# A nanobody interface on a Thorarchaeota DinB family protein

A tryptophan in a loop of the target is the most distinctive residue of this site, touched by all three complementarity-determining regions (CDRs) of the starting nanobody. The target is a DinB family protein from a Thorarchaeota archaeon. All structures and binding effects here are model predictions, and experiments might show otherwise.

Target sequence: MTERFTMSIKNTFAKGLLRQYQSSWKMLRNAIENVPDEKWHDGSEDWYFSLSAYHIVETMEFYMNDDPDVMNWGSRAGFDWDNVKDKQKDVLPKISKKLVMTYLDEMEKRFTQTINSMTTEKIESKDGFHWFDSIFEKLLYLLRHNMHHNGELSRTLRDWGCKRSKWV

Starting nanobody: QVQLVESGGGLVQAGGSLRLSCAASGSTSNIYSMGWYRQAPGKERELVAAIMIDSPSTYYADSVKGRFTISRDNAKNTVYLQMNSLKPEDTAVYYCAAKLYGSRADYWGQGTQVTVSS

Here is the predicted structure of the unmutated complex.
């Protein structure tokens, strides 16, 4: 190994992002573990805890694409949001914990593989998410988005008198 | 269901200014981006400017950088396009669009005509 970096993360910013994402995923898993099964599809008047958890994972897939227009929303749950005309709470999909956890495992693997191949040129470059000046900014935004929703889940657990998600 | 209503278009002399507005109503909580597209006769619709709803992140097409500014009033669910130093080449129908989490389809306004005379 003369000049080449190892197959591990070669970019300091990508390494830092991966470690922060790993913490965010542990916090999401902990929140899901702490919600009682009977409350998994409970929540606000027009939303479920389960859908909030699914949203966190689905937006990871969304932002990991190079182009916002390729996302097939709902496909992992066998659901097509574009085909649901009346989005009342009683017709929203009831997505299982197992499905959400499986999806999270897949996104963690995909994110880790992407980060392990991340170069300085790549993370500083742009993609089809035109609003971001770099993939680095996009990944920072996604981390903020994940933690915002993790906080909402943790607050919900507290309001229900459940064990809160652990900060890690 | 999101409804987008544009306003502020019109006829203006080259070098002049216009301010477009786009008000969003309906189920707006999942909007993650709003933007302005334009389409001149015989040309493809092109993205002019876009803004993230929860971030100061913005995009401008090269042809409008330094002349156009997109901004947002979150309290009103409204985005603005300030168009300065207008050129005849800016003549087009300008469309507001919104992108939502959970929807592959974008929502579009009806468009507003901007005409820049020489």
């Amino acid at each position: 190994m003369t000049e080449r970096f190892t197959m591990s993360i070669k970019n300091t910013f990508a390494k830092g992002l991966l470690r922060q994402y790993q913490s965010s995923w542990k916090m999401l898993r902990n929140a899901i573990e702490n919600v009682p099964d009977e409350k998994w599809h409970d929540g606000s008047e027009d939303w479920y805890f389960s859908l909030s958890a699914y949203h966190i994972v689905e937006t990871m897939e969304f932002y990991m694409n190079d182009d916002p227009d390729v996302m097939n929303w709902g496909s992992r749950a066998g659901f097509d949001w574009d085909n649901v005309k009346d989005k009342q709470k009683d017709v929203l999909p009831k997505i299982s914990k197992k499905l959400v956890m499986t999806y999270l495992d897949e996104m963690e693997k995909r994110f880790t593989q992407t980060i392990n191949s991340m170069t300085t040129e790549k993370i500083e470059s742009k993609d089809g998410f035109h609003w971001f000046d770099s993939i680095f900014e996009k990944l920072l935004y996604l981390l903020r988005h994940n933690m915002h929703h993790n906080g909402e889940l943790s607050r919900t657990l507290r309001d229900w008198g459940c064990k809160r998600s652990k900060w890690v | 269901q999101v409804q987008l209503v544009e306003s502020g278009g019109g006829l203006v002399q080259a070098g002049g200014s216009l301010r477009l507005s786009c008000a969003a109503s309906g189920s707006t909580s999942n909007i993650y981006s709003m933007g302005w597209y334009r389409q001149a006769p015989g040309k493809e619709r092109e993205l002019v400017a876009a803004i993230m709803i929860d971030s100061p992140s913005t995009y401008y097409a090269d042809s409008v950088k330094g002349r156009f500014t997109i901004s947002r009033d979150n309290a009103k669910n409204t985005v603005y396009l300030q168009m300065n130093s207008l050129k005849p080449e800016d003549t087009a129908v300008y469309y507001c669009a919104a992108k939502l989490y959970g929807s592959r389809a974008d929502y579009w306004g009806q468009g507003t005509q901007v005409t820049v005379s020489s």

Numbering is sequential along each chain and follows no antibody scheme. The tryptophan is the target's Trp131, and nearby the binder's Tyr101 sits in a largely aromatic pocket. Each variant is made from, and compared with, the best design so far, called the incumbent.

## The CDR loops around the tryptophan

Asn30Ser, in CDR1, leaves predicted affinity essentially unchanged. Neither side chain makes lasting contact with the target, and the starting design remains the incumbent.

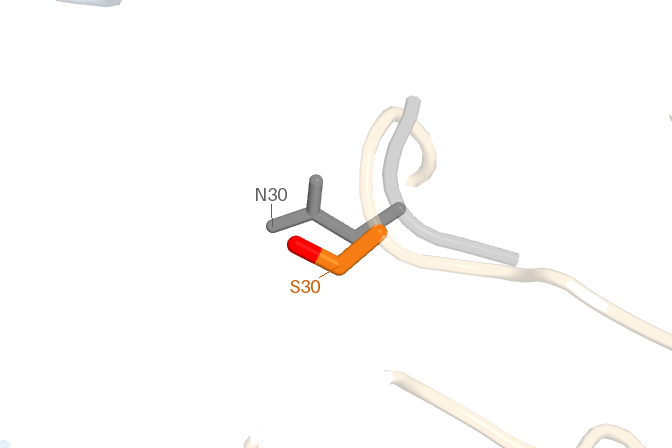
Asn30Ser, with no target residue near enough to draw; close-ups show the old side chain in gray, the new in orange and target residues in blue. In every panel, a dashed line is a polar contact in that particular model; the description keeps to bonds found in a majority of the models.

With Ser57Arg/Tyr59Met, in CDR2, predicted affinity decreases sharply. In the incumbent, Ser57 lies against the target's Trp131 and hydrogen-bonds to its Glu137, while the binder's Tyr59 rests on target His130. The variant cannot be placed reliably and is dropped. Arginine may be too bulky, or methionine a poor substitute for a flat ring, but the two effects cannot be separated.

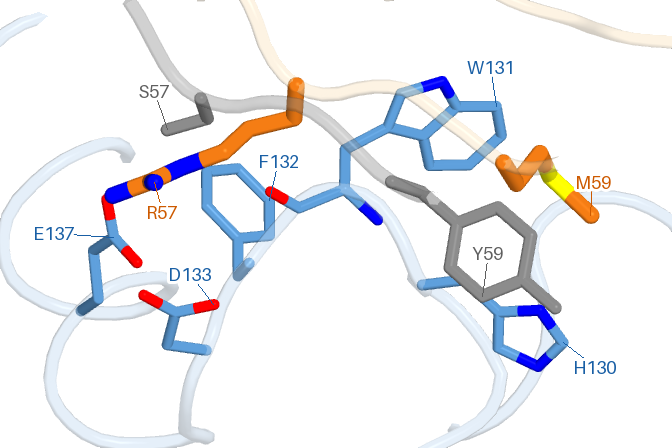
Ser57Arg/Tyr59Met beside target His130, Trp131 and Glu137.

Tyr32Phe/Leu100Val increases predicted affinity and becomes the incumbent. In CDR1, Tyr32 touches the target's Phe62 and Trp131, whereas Phe32 here retains only Phe62. In CDR3, Leu100 has no persistent partner, and Val100 just grazes target Lys85. Shedding a hydroxyl beside aromatic residues could help, but the contacts offer no clear explanation, and neither replacement can be credited alone.

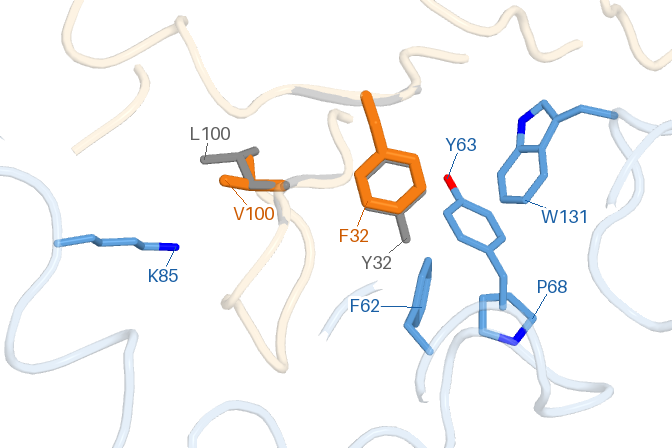
Tyr32Phe/Leu100Val with target Phe62, Lys85 and Trp131.

Tyr59Val/Ser103Leu brings a large decrease in predicted affinity and is discarded. It removes both the ring that rests on target His130 and the CDR3 serine that hydrogen-bonds to target Asp82. Leucine's side chain cannot donate that bond, and valine has little reach. Either loss might be responsible, as no trustworthy binding arrangement emerges.

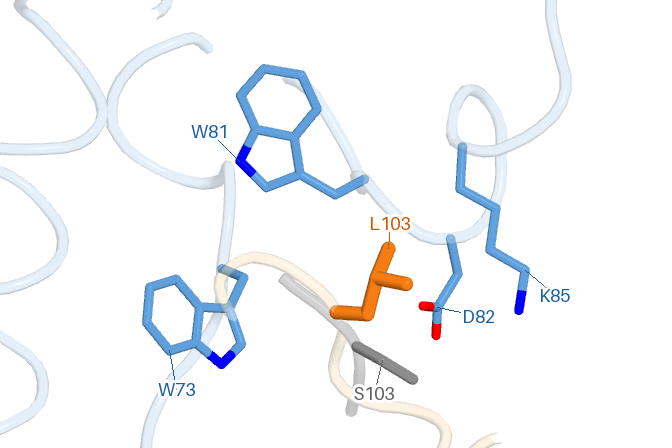
Ser103Leu near target Trp73, Trp81, Asp82 and Lys85.

## The flanks of the site

Predicted affinity decreases with Arg104His, in CDR3. Arginine hydrogen-bonds to the target's Asn72 and forms a salt bridge with its Asp80. Histidine instead leans against target Asn72 and Trp73, keeping a backbone hydrogen bond to Asp82. Elsewhere, binder Tyr101 gains a backbone bond to target Lys85, and binder Gln1 leaves target Asp86. A shorter, mostly neutral side chain probably suits this acidic patch less well, and the incumbent keeps arginine.

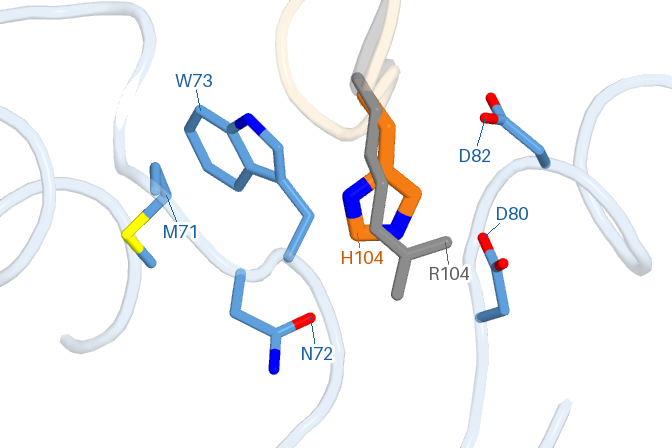
Arg104His among target Asn72, Trp73, Asp80 and Asp82.

Asp54Gly, in CDR2, increases predicted affinity and is carried forward. Aspartate touches and hydrogen-bonds to the target's Tyr141, while glycine keeps only the backbone hydrogen bond to target Arg144. Binder Tyr101 also loses its bond to Tyr141, and binder Gln1 its contact with target Asp86. These losses do not explain the gain. Glycine may let the loop turn more easily, or avoid the cost of stripping water from a carboxylate.

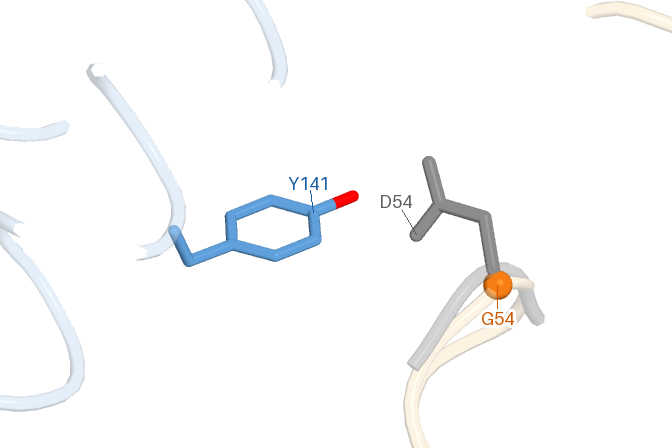
Asp54Gly beside target Tyr141.

Asn30Ser, repeated on this incumbent, makes no appreciable difference to predicted affinity. The position still has no steady partner, although a backbone hydrogen bond appears between binder Ile53 and target Tyr141. Asparagine stays.

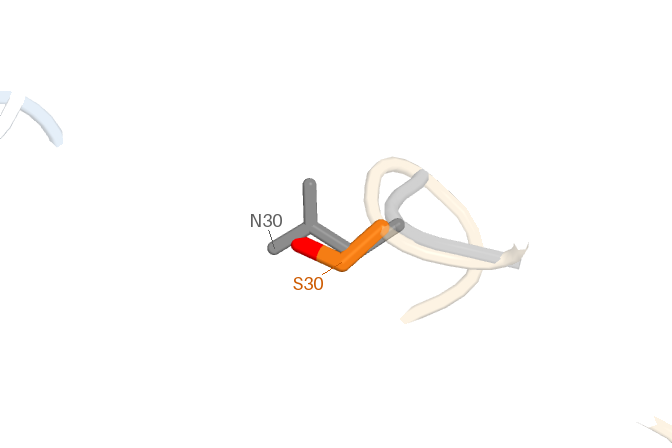
Asn30Ser, with no target residue close enough to be shown.

## The aromatic pocket and its surroundings

Under Tyr101Phe, in CDR3, predicted affinity decreases steeply. The tyrosine nestles among the target's His55, Thr59, Phe62, Tyr63 and Trp73 and hydrogen-bonds to Tyr63. Phenylalanine lacks only the hydroxyl, yet the variant has no dependable placement on the target. This suggests that the pocket needs a polar tip as well as a ring, and Tyr101 is retained.

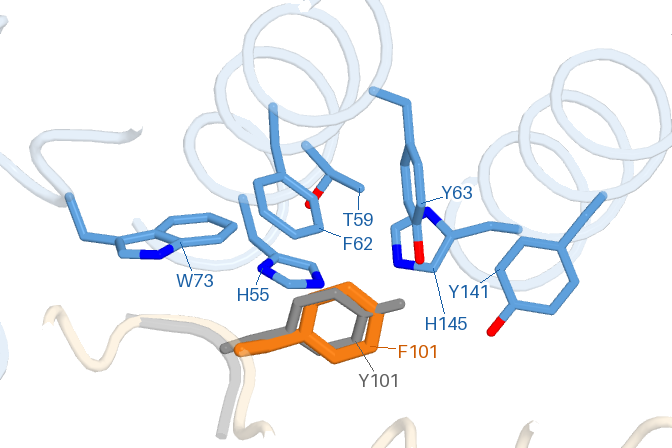
Tyr101Phe within the pocket of target His55, Thr59, Phe62, Tyr63 and Trp73.

Met52Val, in CDR2, decreases predicted affinity. Methionine spans the target's Trp131, Phe132 and Tyr141, but valine no longer reaches Phe132. Binder Ser33 also loses its hydrogen bond to Trp131, and binder Ser57 its contact with that ring, though binder Ile53 gains a backbone bond to Tyr141. The long, flexible methionine seems to fill this aromatic cluster better, and it stays.

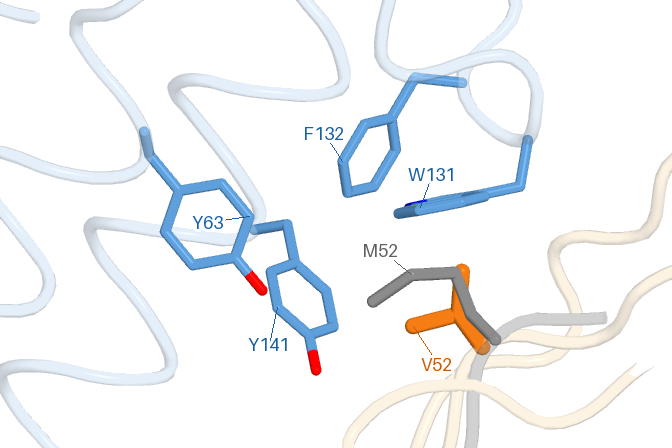
Met52Val against target Trp131, Phe132 and Tyr141.

For Ala50Met/Arg104Tyr, the decrease in predicted affinity is large. Ala50 of CDR2 fits against the target's Trp131, where methionine may be crowded. Tyrosine at 104 lacks the charge with which arginine pairs with target Asp80, and may also forfeit the bond to target Asn72. Both explanations are tentative, since the modelled arrangement is uncertain. The incumbent stands.

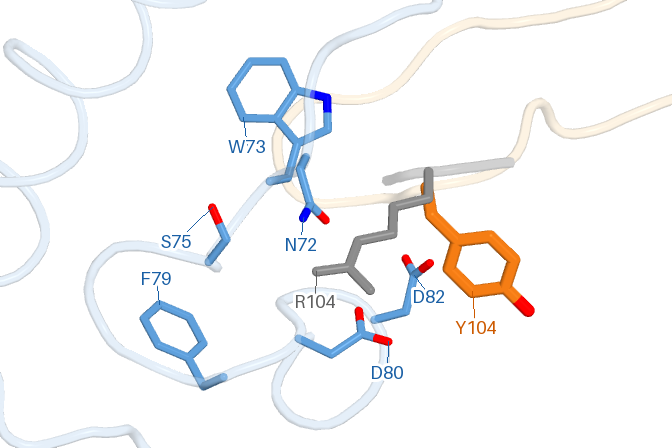
Arg104Tyr near target Asn72, Asp80 and Asp82, with the variant laid onto the earlier design's pose.

Ser33Asn/Tyr101Pro decreases predicted affinity greatly and is set aside. Ser33 of CDR1 touches and hydrogen-bonds to the target's Trp131, a fit that the larger asparagine may disturb. Proline removes both ring and hydroxyl from the pocket and constrains the CDR3 backbone. No reliable complex results. Given the phenylalanine variant, losing Tyr101 could suffice, so the effect of Asn33 remains unknown.

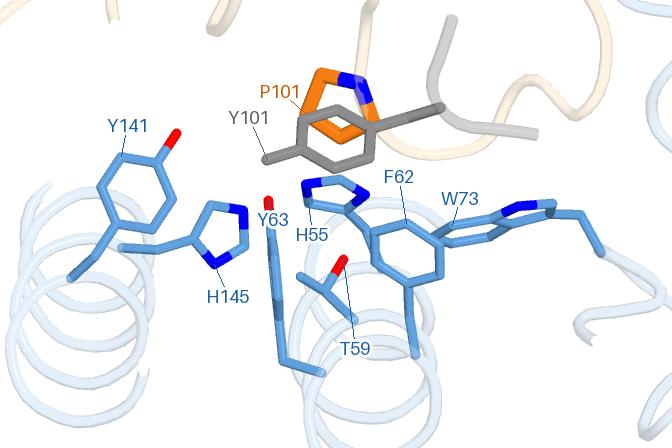
Tyr101Pro in the pocket lined by target His55, Phe62, Tyr63 and Trp73.

## The CDR2 face

A decrease in predicted affinity follows Ser55Leu. Serine lies against the target's Tyr141, and leucine adds contact with its Phe132, while binder Ser103 gains a backbone bond to target Trp73. The added contacts do not account for the decrease, though a small polar residue may suit this turn better. Serine is kept.

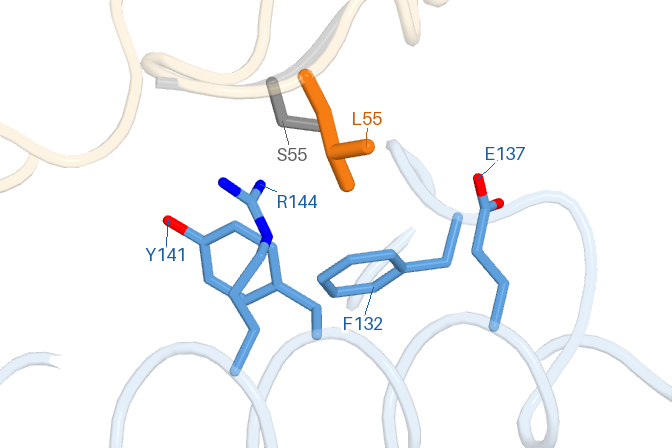
Ser55Leu near target Phe132, Glu137, Tyr141 and Arg144.

With Ile53Thr, predicted affinity increases, making this variant the incumbent. Isoleucine only brushes the target's Tyr141, and threonine has no lasting target contact, so the contacts give no reason for the gain. Threonine keeps the branched shape while adding polarity, which may be preferable if the position faces water.

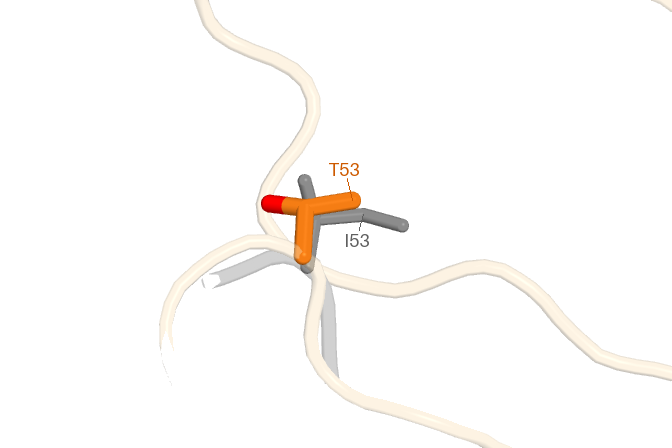
Ile53Thr, with no target residue within drawing range.

Ser57Tyr causes a marked decrease in predicted affinity and is not retained. The ring spreads over the target's Trp131, Phe132, Glu137 and Tyr141, but serine's hydrogen bond to Glu137 disappears. Binder Gly54 loses its backbone bond to target Arg144, and binder Ser55 leaves Tyr141, although binder Arg104 regains its salt bridge with target Asp80. Bulk here probably pushes CDR2 out of place, which would also fit the earlier variant carrying Arg57.

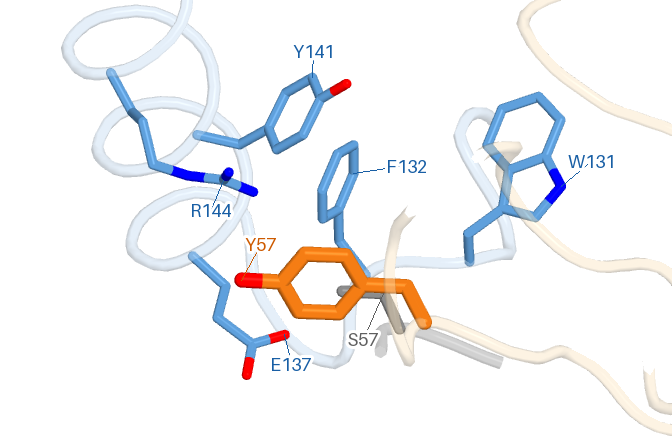
Ser57Tyr among target Trp131, Phe132, Glu137 and Tyr141.

Predicted affinity holds about level with Ile51Val. Both side chains make only glancing contact with the target's Trp131, so a methyl group appears to matter little. The incumbent is unchanged.

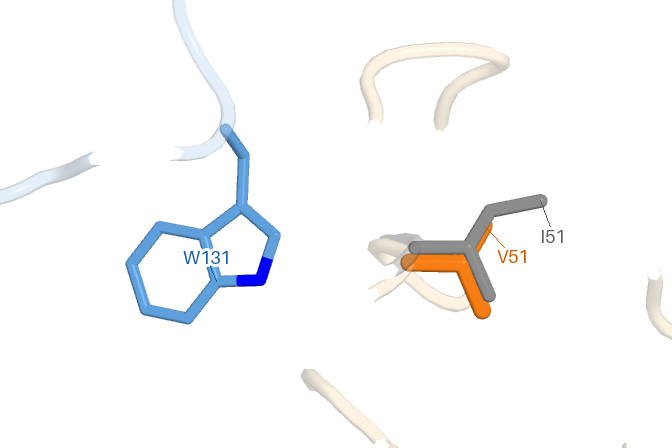
Ile51Val beside target Trp131.

## The resulting complex

The best design carries Tyr32Phe/Ile53Thr/Asp54Gly/Leu100Val. Its predicted affinity is far higher than at the start, and its interface is modelled with confidence. In this complex, binder Phe32 touches both Phe62 and Trp131 of the target.

Final nanobody: QVQLVESGGGLVQAGGSLRLSCAASGSTSNIFSMGWYRQAPGKERELVAAIMTGSPSTYYADSVKGRFTISRDNAKNTVYLQMNSLKPEDTAVYYCAAKVYGSRADYWGQGTQVTVSS

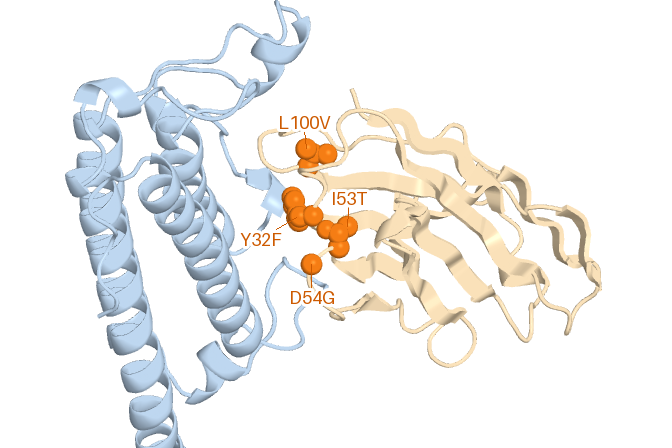
The whole final complex, with the target in pale blue, the binder in pale orange and side chains that differ from the start as orange spheres.

## What the target wants from a binder

The predictions favor a tyrosine at binder position 101, filling the aromatic pocket and hydrogen-bonding to target Tyr63. Around target Trp131, they favor a long hydrophobic side chain at 52 and a small hydroxyl-bearing one at 57 that bonds to target Glu137. Arginine is preferred at 104, near the target's acidic residues.

The binder's Ser33, Tyr59 and Ser103 also carry contacts, but are replaced only in pairs, so their individual needs are uncertain. Binder Lys99, paired with target Asp69, is untested. Phe32 and Val100 are favored as a pair, and CDR2 does better with Thr53 and Gly54.

The predictions argue against removing the hydroxyl at 101, shortening 52, losing the charge at 104, or adding bulk at 55 and 57, even where that bulk touches more of the target.